# Redesigning an antibody Fv against a Jeotgalibacillus flagellar protein

The target is a flagellar protein from Jeotgalibacillus, or possibly one domain of it: MEHIRFNPIHTPPAAPVKKQPKQSGFADKLQQVLGEELKFSRHANERLASRNINITPDQWQRVSAKVSEADQKGVKDSLVLLDQAALIVSIQNRTVVTAIEKKDFNDQIFTGIDGTIILE

The starting Fv, with its heavy chain (HC) and light chain (LC) each numbered sequentially: VH: QVQLQQPGAELVKPGASVKLSCKASGYSHIFFELHWVKQRPGHGLEWIGEILPLLGPPNYNEKIQKKATLTADKSSSTAFMQLSSLTSEDSAVYYCARENMVNEYLVWGAGTTVTVSS VL: DILLTQSPAILSVSPGERVSFSCRASQSIGTNLHWYQQRTNGSPRLLIKYAYTPASGIPSRFSGSGSGTDFTLSINSVESEDIANYYCQQVNGAQLTFGSGTKLEIK

Computed backbone of the complex, before any changes:
């Protein structure tokens, strides 16, 4: 399997596991709470670090669970709808690719996805 | 894996426009960022902007005068940057760079040398 | 605006020596800083991402450190192939910025 390894987000070379500073504090803090279940792209971290998207830890846990369920159903790339935001998630990589505030849903077209997860 | 093809050179006259291409070949992941970077002779790197095809409008460098319009054509796997109202200060090498948004693997094109000459 | 200042503009060292490149940000960017190498007539090459994580295929002699506003790229034993310009890039937020660069010369 040809694979680009790396470390999406990242660790000081000498630091303990998962205590490293990353591009922003949001994704690091969330992953500390949830363990290693979801990864976040740079773009997603930028969007989620703003106070405009306030997804609760409980909602993140539900997203993580639905990503696992979608993976078992063979979904590869999914739109995830929440009350306050939409996420685009690469299911098999468990990676949130981007986040979109509810106010920005207007007239959006999402292509390249093969699943939709709706959470309240 | 992914390789980016850019034309080697473009010669244009002051005041004209040019459309630079960046064609991806090889394995392609659908979630990627495509960046454009300018480098004048003897100067450093200047970020022009990025486009996330299928995921939203382009995002441009706010600190420089806007001369670039970024687009992408999904069917041909080609991204474009159109530069308008060219002056001698626009003579530069223009790179495209593509980052896989999932694994952060980054690939650069070889660059297109744009020469603005009367 | 996040300004990156690289110093010095030119480093001149002998083969086998250790060299360090400095990049300072005008405000805290956490670890959102990348390092690039660019050889003469070549495209930029990602060396270190997020301050200290080597990119795929990067020789172990390259390392990065720092957080906040002060960042360092190090080559622990310089080789002739390391003759190049080195740039930092901040990736903190939606507006990306490159530093002015440091040229490495080998005596």
């Amino acid at each position: 399997m040809e694979h680009i390894r790396f470390n999406p987000i990242h660790t000081p070379p000498a630091a303990p596991v998962k205590k490293q500073p990353k591009q922003s504090g949001f994704a690091d803090k969330l992953q500390q709470v949830l363990g290693e279940e979801l990864k976040f792209s740079r773009h997603a971290n930028e969007r989620l670090a703003s106070r405009n998207i306030n997804i609760t830890p409980d909602q993140w846990q539900r997203v993580s669970a639905k990503v696992s369920e979608a993976d078992q159903k063979g979904v590869k790339d999914s739109l995830v709808l929440l009350d306050q935001a939409a996420l685009i998630v690469s299911i098999q990589n468990r990676t949130v690719v981007t986040a979109i505030e509810k106010k920005d849903f207007n007239d959006q077209i999402f292509t390249g996805i093969d699943g939709t997860i709706i959470l309240e | 894996q992914v390789q980016l093809q850019q034309p080697g050179a473009e010669l244009v006259k002051p005041g004209a426009s040019v459309k630079l291409s960046c064609k991806a070949s090889g394995y392609s992941h659908i979630f990627f960022e495509l960046h454009w970077v300018k480098q004048r002779p003897g100067h450093g790197l200047e970020w022009i902007g990025e486009i996330l095809p299928l995921l939203g409008p382009p995002n441009y460098n706010e600190k420089i005068q806007k001369k670039a319009t970024l687009t992408a054509d999904k069917s041909s796997s080609t991204a474009f940057m159109q530069l308008s109202s060219l002056t001698s200060e626009d003579s530069a090498v223009y790179y495209c760079a593509r980052e896989n948004m999932v694994n952060e693997y980054l690939v650069w094109g070889a660059g297109t040398t744009v020469t603005v000459s009367s | 605006d996040i300004l990156l200042t690289q110093s010095p503009a030119i480093l001149s060292v002998s083969p086998g020596e250790r060299v360090s490149f400095s990049c300072r940000a005008s405000q805290s960017i956490g670890t959102n800083l990348h390092w690039y190498q660019q050889r003469t007539n070549g495209s930029p090459r990602l060396l270190i991402k997020y301050a200290y994580t080597p990119a795929s295929g990067i020789p172990s002699r390259f390392s990065g450190s720092g957080s906040g506003t002060d960042f360092t790229l190090s080559i622990n034993s310089v080789e002739s192939e390391d003759i190049a310009n080195y740039y930092c890039q901040q990736v903190n937020g939606a507006q990306l910025t490159f530093g002015s660069g440091t040229k490495l010369e080998i005596k």

Every structure and binding outcome here is computed rather than measured.

## HC N103L/E104Y

The starting Fv is our template. In its CDR-H3, HC Asn103 has no stable target contact, and HC Glu104 only grazes target His10. Replacing both is predicted to diminish binding sharply. No reliable bound arrangement emerges, and the sparse original contacts do not explain the loss.

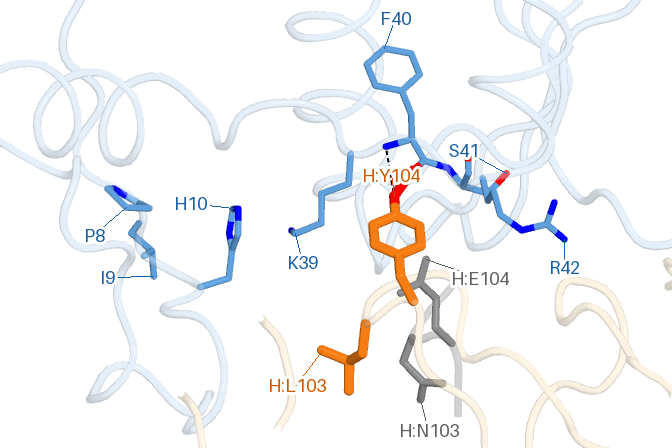
HC N103L/E104Y near target His10, Phe40 and Arg42, with old side chains in gray, new ones in orange and target residues in blue. The close-ups each come from a single predicted structure, whose polar contacts are dashed; some don't hold up in repeat predictions, and the text doesn't count them.

## HC E50W and LC T53S

HC Glu50 forms a salt bridge with target Arg42, while LC Thr53 has no lasting partner. With tryptophan and serine in their places, the design comes out far behind in the prediction and has no clear binding mode. Trading a complementary charge for a bulky ring is the likelier cause, though the replacements are not tested separately.

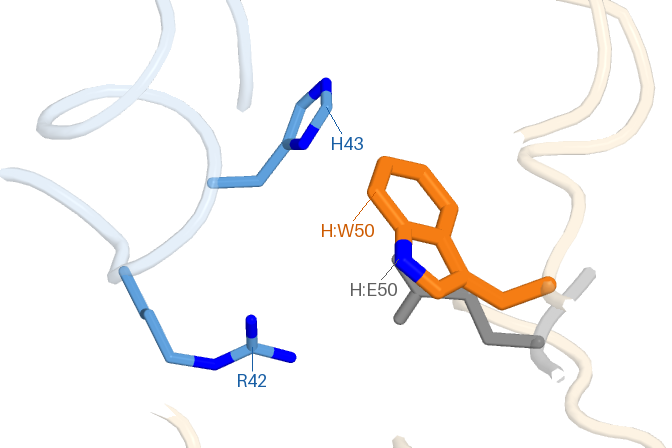
HC E50W beside target Arg42 and His43.

## HC L55Y and LC Y50S

This design enlarges HC Leu55, which brushes target Ile88 and Val97, and shrinks LC Tyr50, which rests against target His10. It is predicted to bind much more weakly, and its placement is uncertain. Tyrosine may fit poorly beside the hydrophobic strand residues, or serine may be too small to support the histidine.

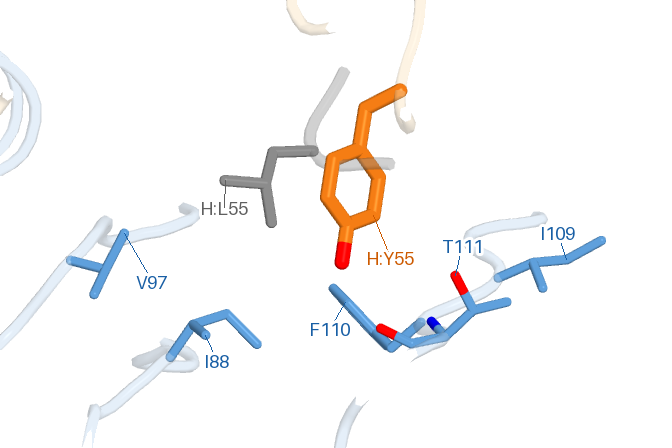
HC L55Y, laid onto the template's pose, near target Ile88, Val97 and Phe110.

## HC L52S and LC V91Y

HC Leu52 lies against target His43, and LC Val91 against target Arg42. Changing them to serine and tyrosine brings a large predicted loss, with no dependable complex to inspect. Possibly the pair removes support from one helix residue while crowding its neighbor.

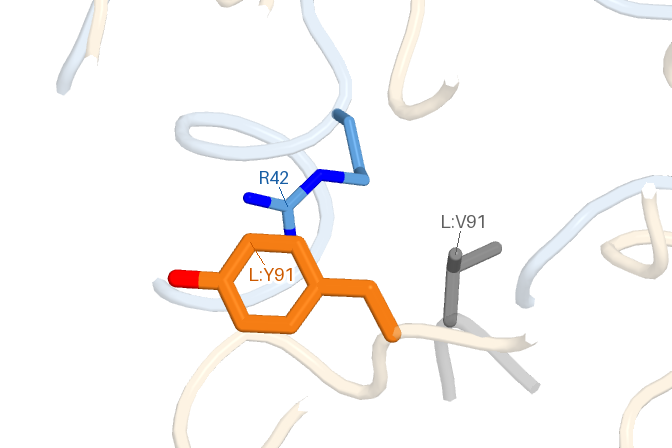
LC V91Y, superimposed on the template's pose, beside target Arg42.

## HC F31R and LC Y50F

Arginine replaces HC Phe31, whose ring covers target Asp77, Ile88 and Val97, and LC Tyr50, next to target His10, loses its hydroxyl. The pair is expected to reduce affinity greatly, and the new contacts cannot be assigned. Arginine could in principle pair with the aspartate, but its charge probably suits the two hydrophobic residues poorly.

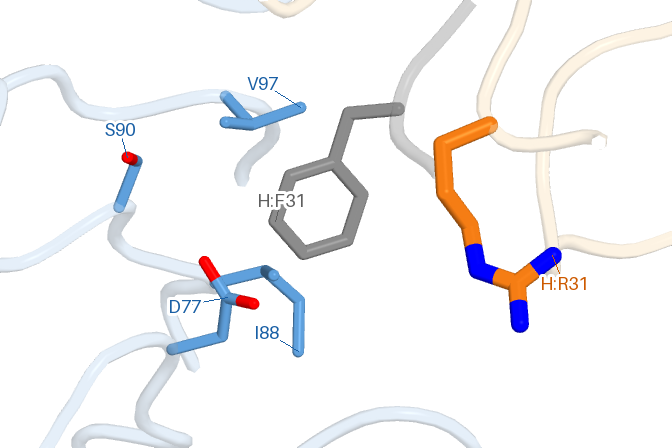
HC F31R, laid onto the template's pose, among target Asp77, Ile88, Ser90 and Val97.

## HC E104K and LC Y52T

Here the charge of HC Glu104, in faint contact with target His10, is reversed, and threonine replaces LC Tyr52, which leans on target Pro12. The design falls far behind in the prediction, without a convincing binding mode. Lysine may be unwelcome near target Arg42, or the ring against proline may matter in this template's orientation.

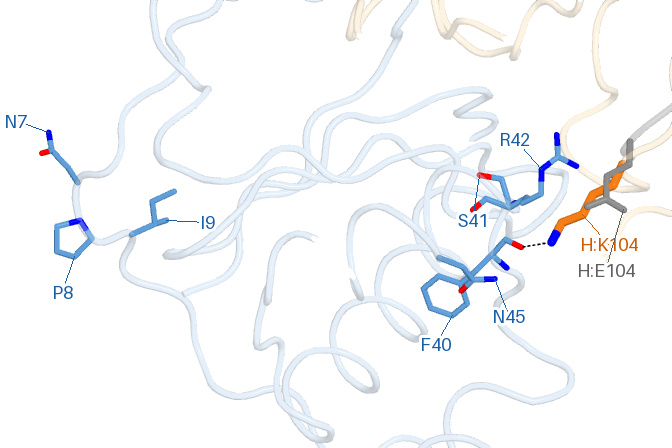
HC E104K near target Ile9, Phe40, Arg42 and Asn45.

## HC V102S and LC Y52M

HC Val102, which sits against target Asn93, becomes serine, and LC Tyr52, the partner of target Pro12, becomes methionine. Predicted binding is far weaker, and the Fv finds no well-defined position. A small polar group and a flexible chain may fail to reproduce the original fit.

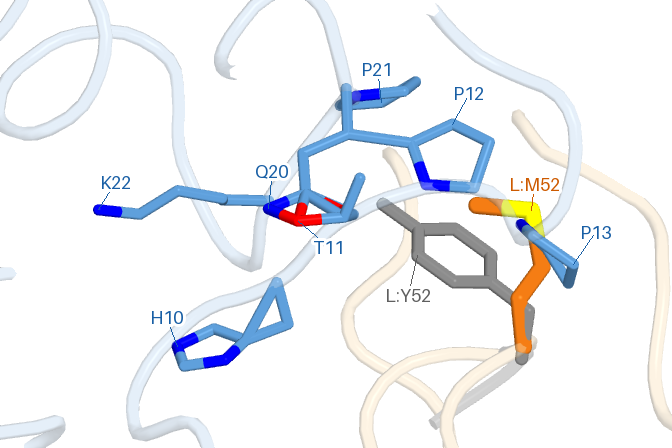
LC Y52M, overlaid on the template's pose, near target His10, Pro12 and Pro13.

## HC F31Y and LC K49Y

A hydroxyl is added to HC Phe31, over target Asp77, Ile88 and Val97, and tyrosine replaces LC Lys49, a framework residue with no consistent target contact. The result is a steep predicted loss with no trustworthy complex. Burying the hydroxyl could be costly, or the framework replacement could disturb nearby loops.

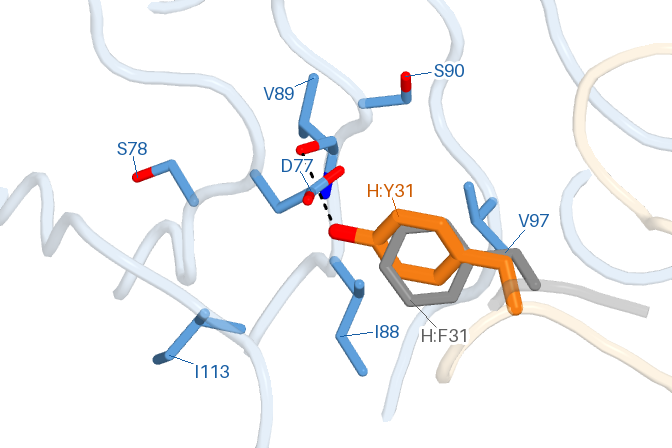
HC F31Y with target Asp77, Ile88, Ser90 and Val97.

## HC V102L and LC A94Y

Two residues grow: HC Val102, against target Asn93, and LC Ala94, against target Glu46. Together the replacements are predicted to diminish binding severely. The bound geometry is unresolved, but either site may lack room for a larger side chain. The starting Fv remains the template.

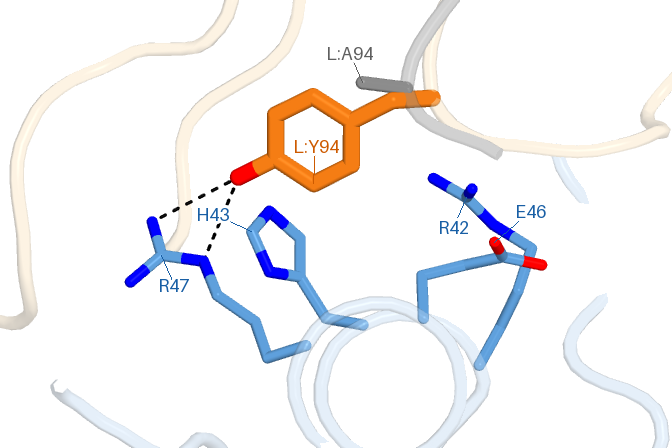
LC A94Y beside target Arg42, His43, Glu46 and Arg47.

## LC N32W/N92L

Neither LC Asn32 nor LC Asn92 engages the target steadily. With tryptophan and leucine there, the design is predicted to bind more tightly, and it becomes the template.

LC Trp32 lies against target Arg42 and Asn45, while LC Leu92 just reaches target Glu46. The Fv shifts on the target, and the backbone of LC Gly93 gives up its hydrogen bond to target Arg42. A broad indole ring is a good partner for arginine and plausibly outweighs that cost, although its effect cannot be separated from the leucine's.

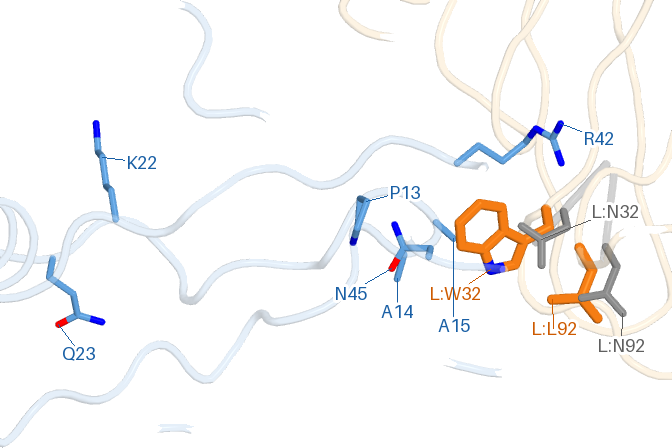
LC N32W/N92L with target residues including Pro13, Arg42 and Asn45.

## LC V91S/G93L

In the new template, LC Val91 still contacts target Arg42, and LC Gly93 skims target Arg42 and Glu46. Serine and leucine at these positions are expected to reduce affinity drastically, and no credible complex results. Serine removes nonpolar surface beside the arginine, and leucine may restrict a loop that needs glycine's flexibility.

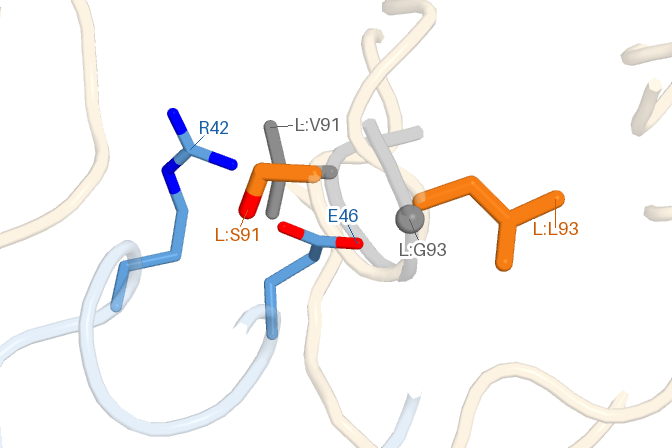
LC V91S/G93L, laid onto the template's pose, near target Arg42 and Glu46.

## HC E33L and LC Y52T

Leucine replaces HC Glu33, which forms a salt bridge with target Arg42. Threonine replaces LC Tyr52, which by now has no stable target contact. This design comes out ahead in the prediction, and both replacements are carried forward.

HC Leu33 settles against target His43, a contact that HC Leu52 loses. HC Leu54 and Leu55 gain packing with target Ile88 and Ile100, respectively. The salt bridge may be dispensable because HC Glu50 can still pair with the arginine, leaving the added hydrophobic contact as a net benefit. LC Thr52 has no steady partner. It also appeared in an earlier predicted loss, but with a different companion replacement and while the tyrosine still touched target Pro12.

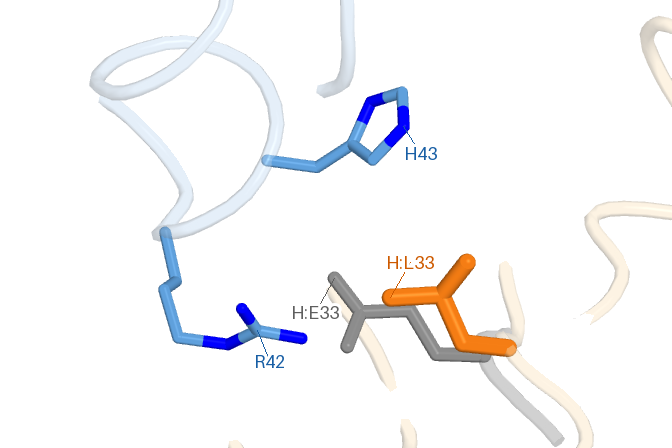
HC E33L beside target Arg42 and His43.

## HC L33Q/L54V

HC Leu33, on target His43, becomes glutamine, and HC Leu54, on target Ile88, becomes valine. The design is predicted to bind more weakly, so the template stands.

HC Gln33 keeps the histidine contact and adds a hydrogen bond to target Arg42, and HC Leu52 returns to target His43. The shorter HC Val54, however, only grazes target Ile88, Ile109 and Thr111. The new contacts may not repay the looser hydrophobic fit and the cost of stripping water from glutamine.

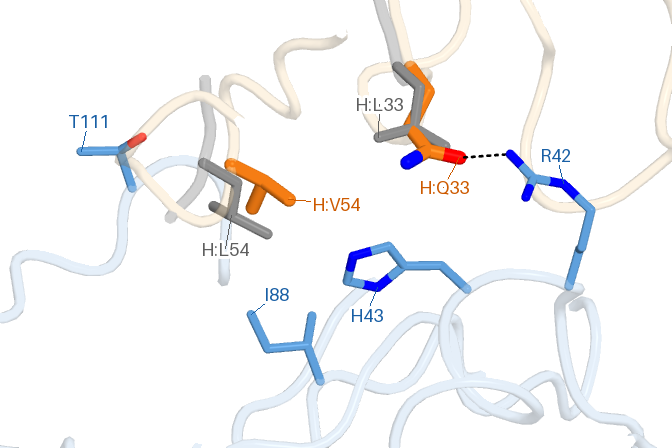
HC L33Q/L54V with target Arg42, His43, Ile88 and Thr111.

## HC M101F and LC Y50L

HC Met101 spans target His43 and Val97, while LC Tyr50 now lightly touches target Arg42. Introducing phenylalanine and leucine produces a large predicted loss, and neither is kept.

HC Phe101 retains both partners and adds target Ser41, whereas LC Leu50 makes no lasting contact. The Fv also moves: HC Phe31 exchanges target Ser90 for Ile113, HC Leu54 loses its packing with target Ile88, and LC Trp32 with target Asn45. The rigid ring may be levering the interface out of register where methionine could flex, though the lost tyrosine could also contribute.

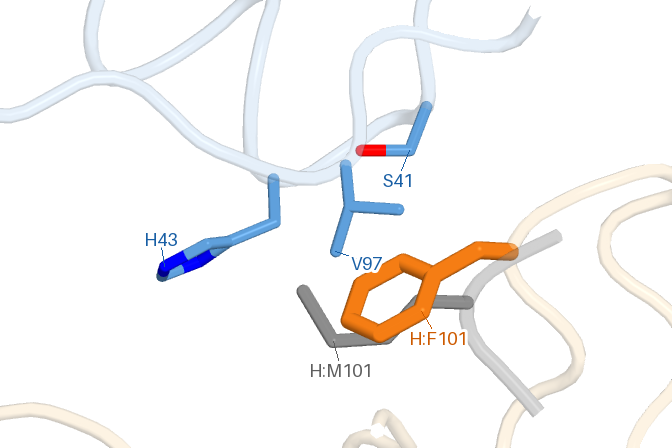
HC M101F among target Ser41, His43 and Val97.

## HC I30K/P57M

Lysine replaces HC Ile30, which rests on target Gly112, and methionine replaces HC Pro57, which has no regular target partner. The pair is predicted to boost binding and is adopted.

HC Lys30 keeps the glycine contact, hydrogen-bonds to that residue's backbone, and lies against target Asp77, forming a salt bridge. HC Met57 merely brushes target Gln108. Lysine seems the likelier contributor, with a nonpolar stem for packing and a charged tip for polar partners, but no design isolates it.

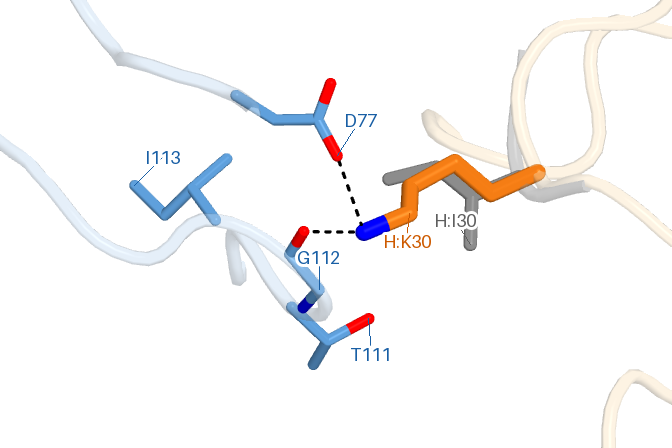
HC I30K near target Asp77, Thr111, Gly112 and Ile113.

## HC I30K/E33L/P57M and LC N32W/Y52T/N92L together

The best design carries these six replacements. It comes out far ahead of the starting Fv in the prediction, with a confidently modelled interface.

Its sequence is: VH: QVQLQQPGAELVKPGASVKLSCKASGYSHKFFLLHWVKQRPGHGLEWIGEILPLLGMPNYNEKIQKKATLTADKSSSTAFMQLSSLTSEDSAVYYCARENMVNEYLVWGAGTTVTVSS VL: DILLTQSPAILSVSPGERVSFSCRASQSIGTWLHWYQQRTNGSPRLLIKYATTPASGIPSRFSGSGSGTDFTLSINSVESEDIANYYCQQVLGAQLTFGSGTKLEIK

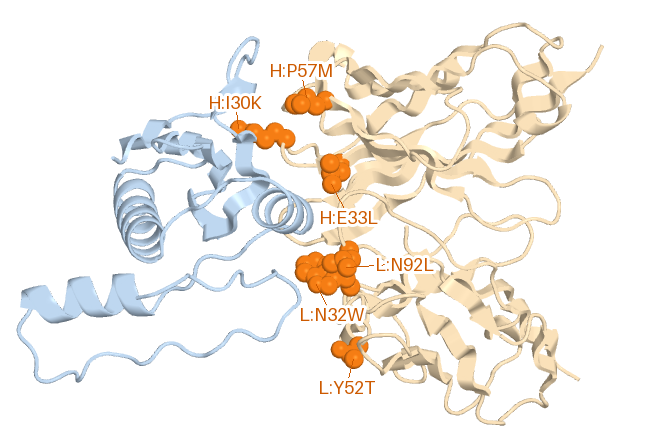
The whole final complex, with the target in pale blue, the Fv in pale orange and side chains that differ from the start as orange spheres.

## What this target wants from a binder

The predictions favor surrounding target Arg42 with both negative charge and nonpolar surface. HC Glu50 and Glu99 supply salt bridges, LC Val91 adds compact packing, and the large ring of LC Trp32 extends to target Asn45. On the same helix, target His43 takes the nonpolar HC Leu33 and Met101, and target Glu46 meets the small LC Ala94.

Across the target's strands and adjoining loop, hydrophobic side chains are favored. HC Phe31 covers target Asp77, Ile88, Ser90 and Val97, the last shared with HC Met101. HC Leu54 meets target Ile88, and HC Leu55 meets target Ile100 and Phe110. Nearby, HC Val102 fits against target Asn93. Long, positive side chains complete the site, with HC Lys30 reaching target Asp77 and Gly112, and framework HC Lys74 hydrogen-bonding to target Thr111.

Because replacements come in pairs, the cautions are tentative. The predictions disfavor designs that remove the charge of HC Glu50, make HC Phe31 more polar, shorten HC Leu54, resize LC Val91 or HC Val102, or put aromatic rings in place of HC Leu55, HC Met101 or LC Ala94. They favor building contacts from underused positions while keeping the hydrophobic fit intact, since an extra contact may not help when neighboring ones loosen.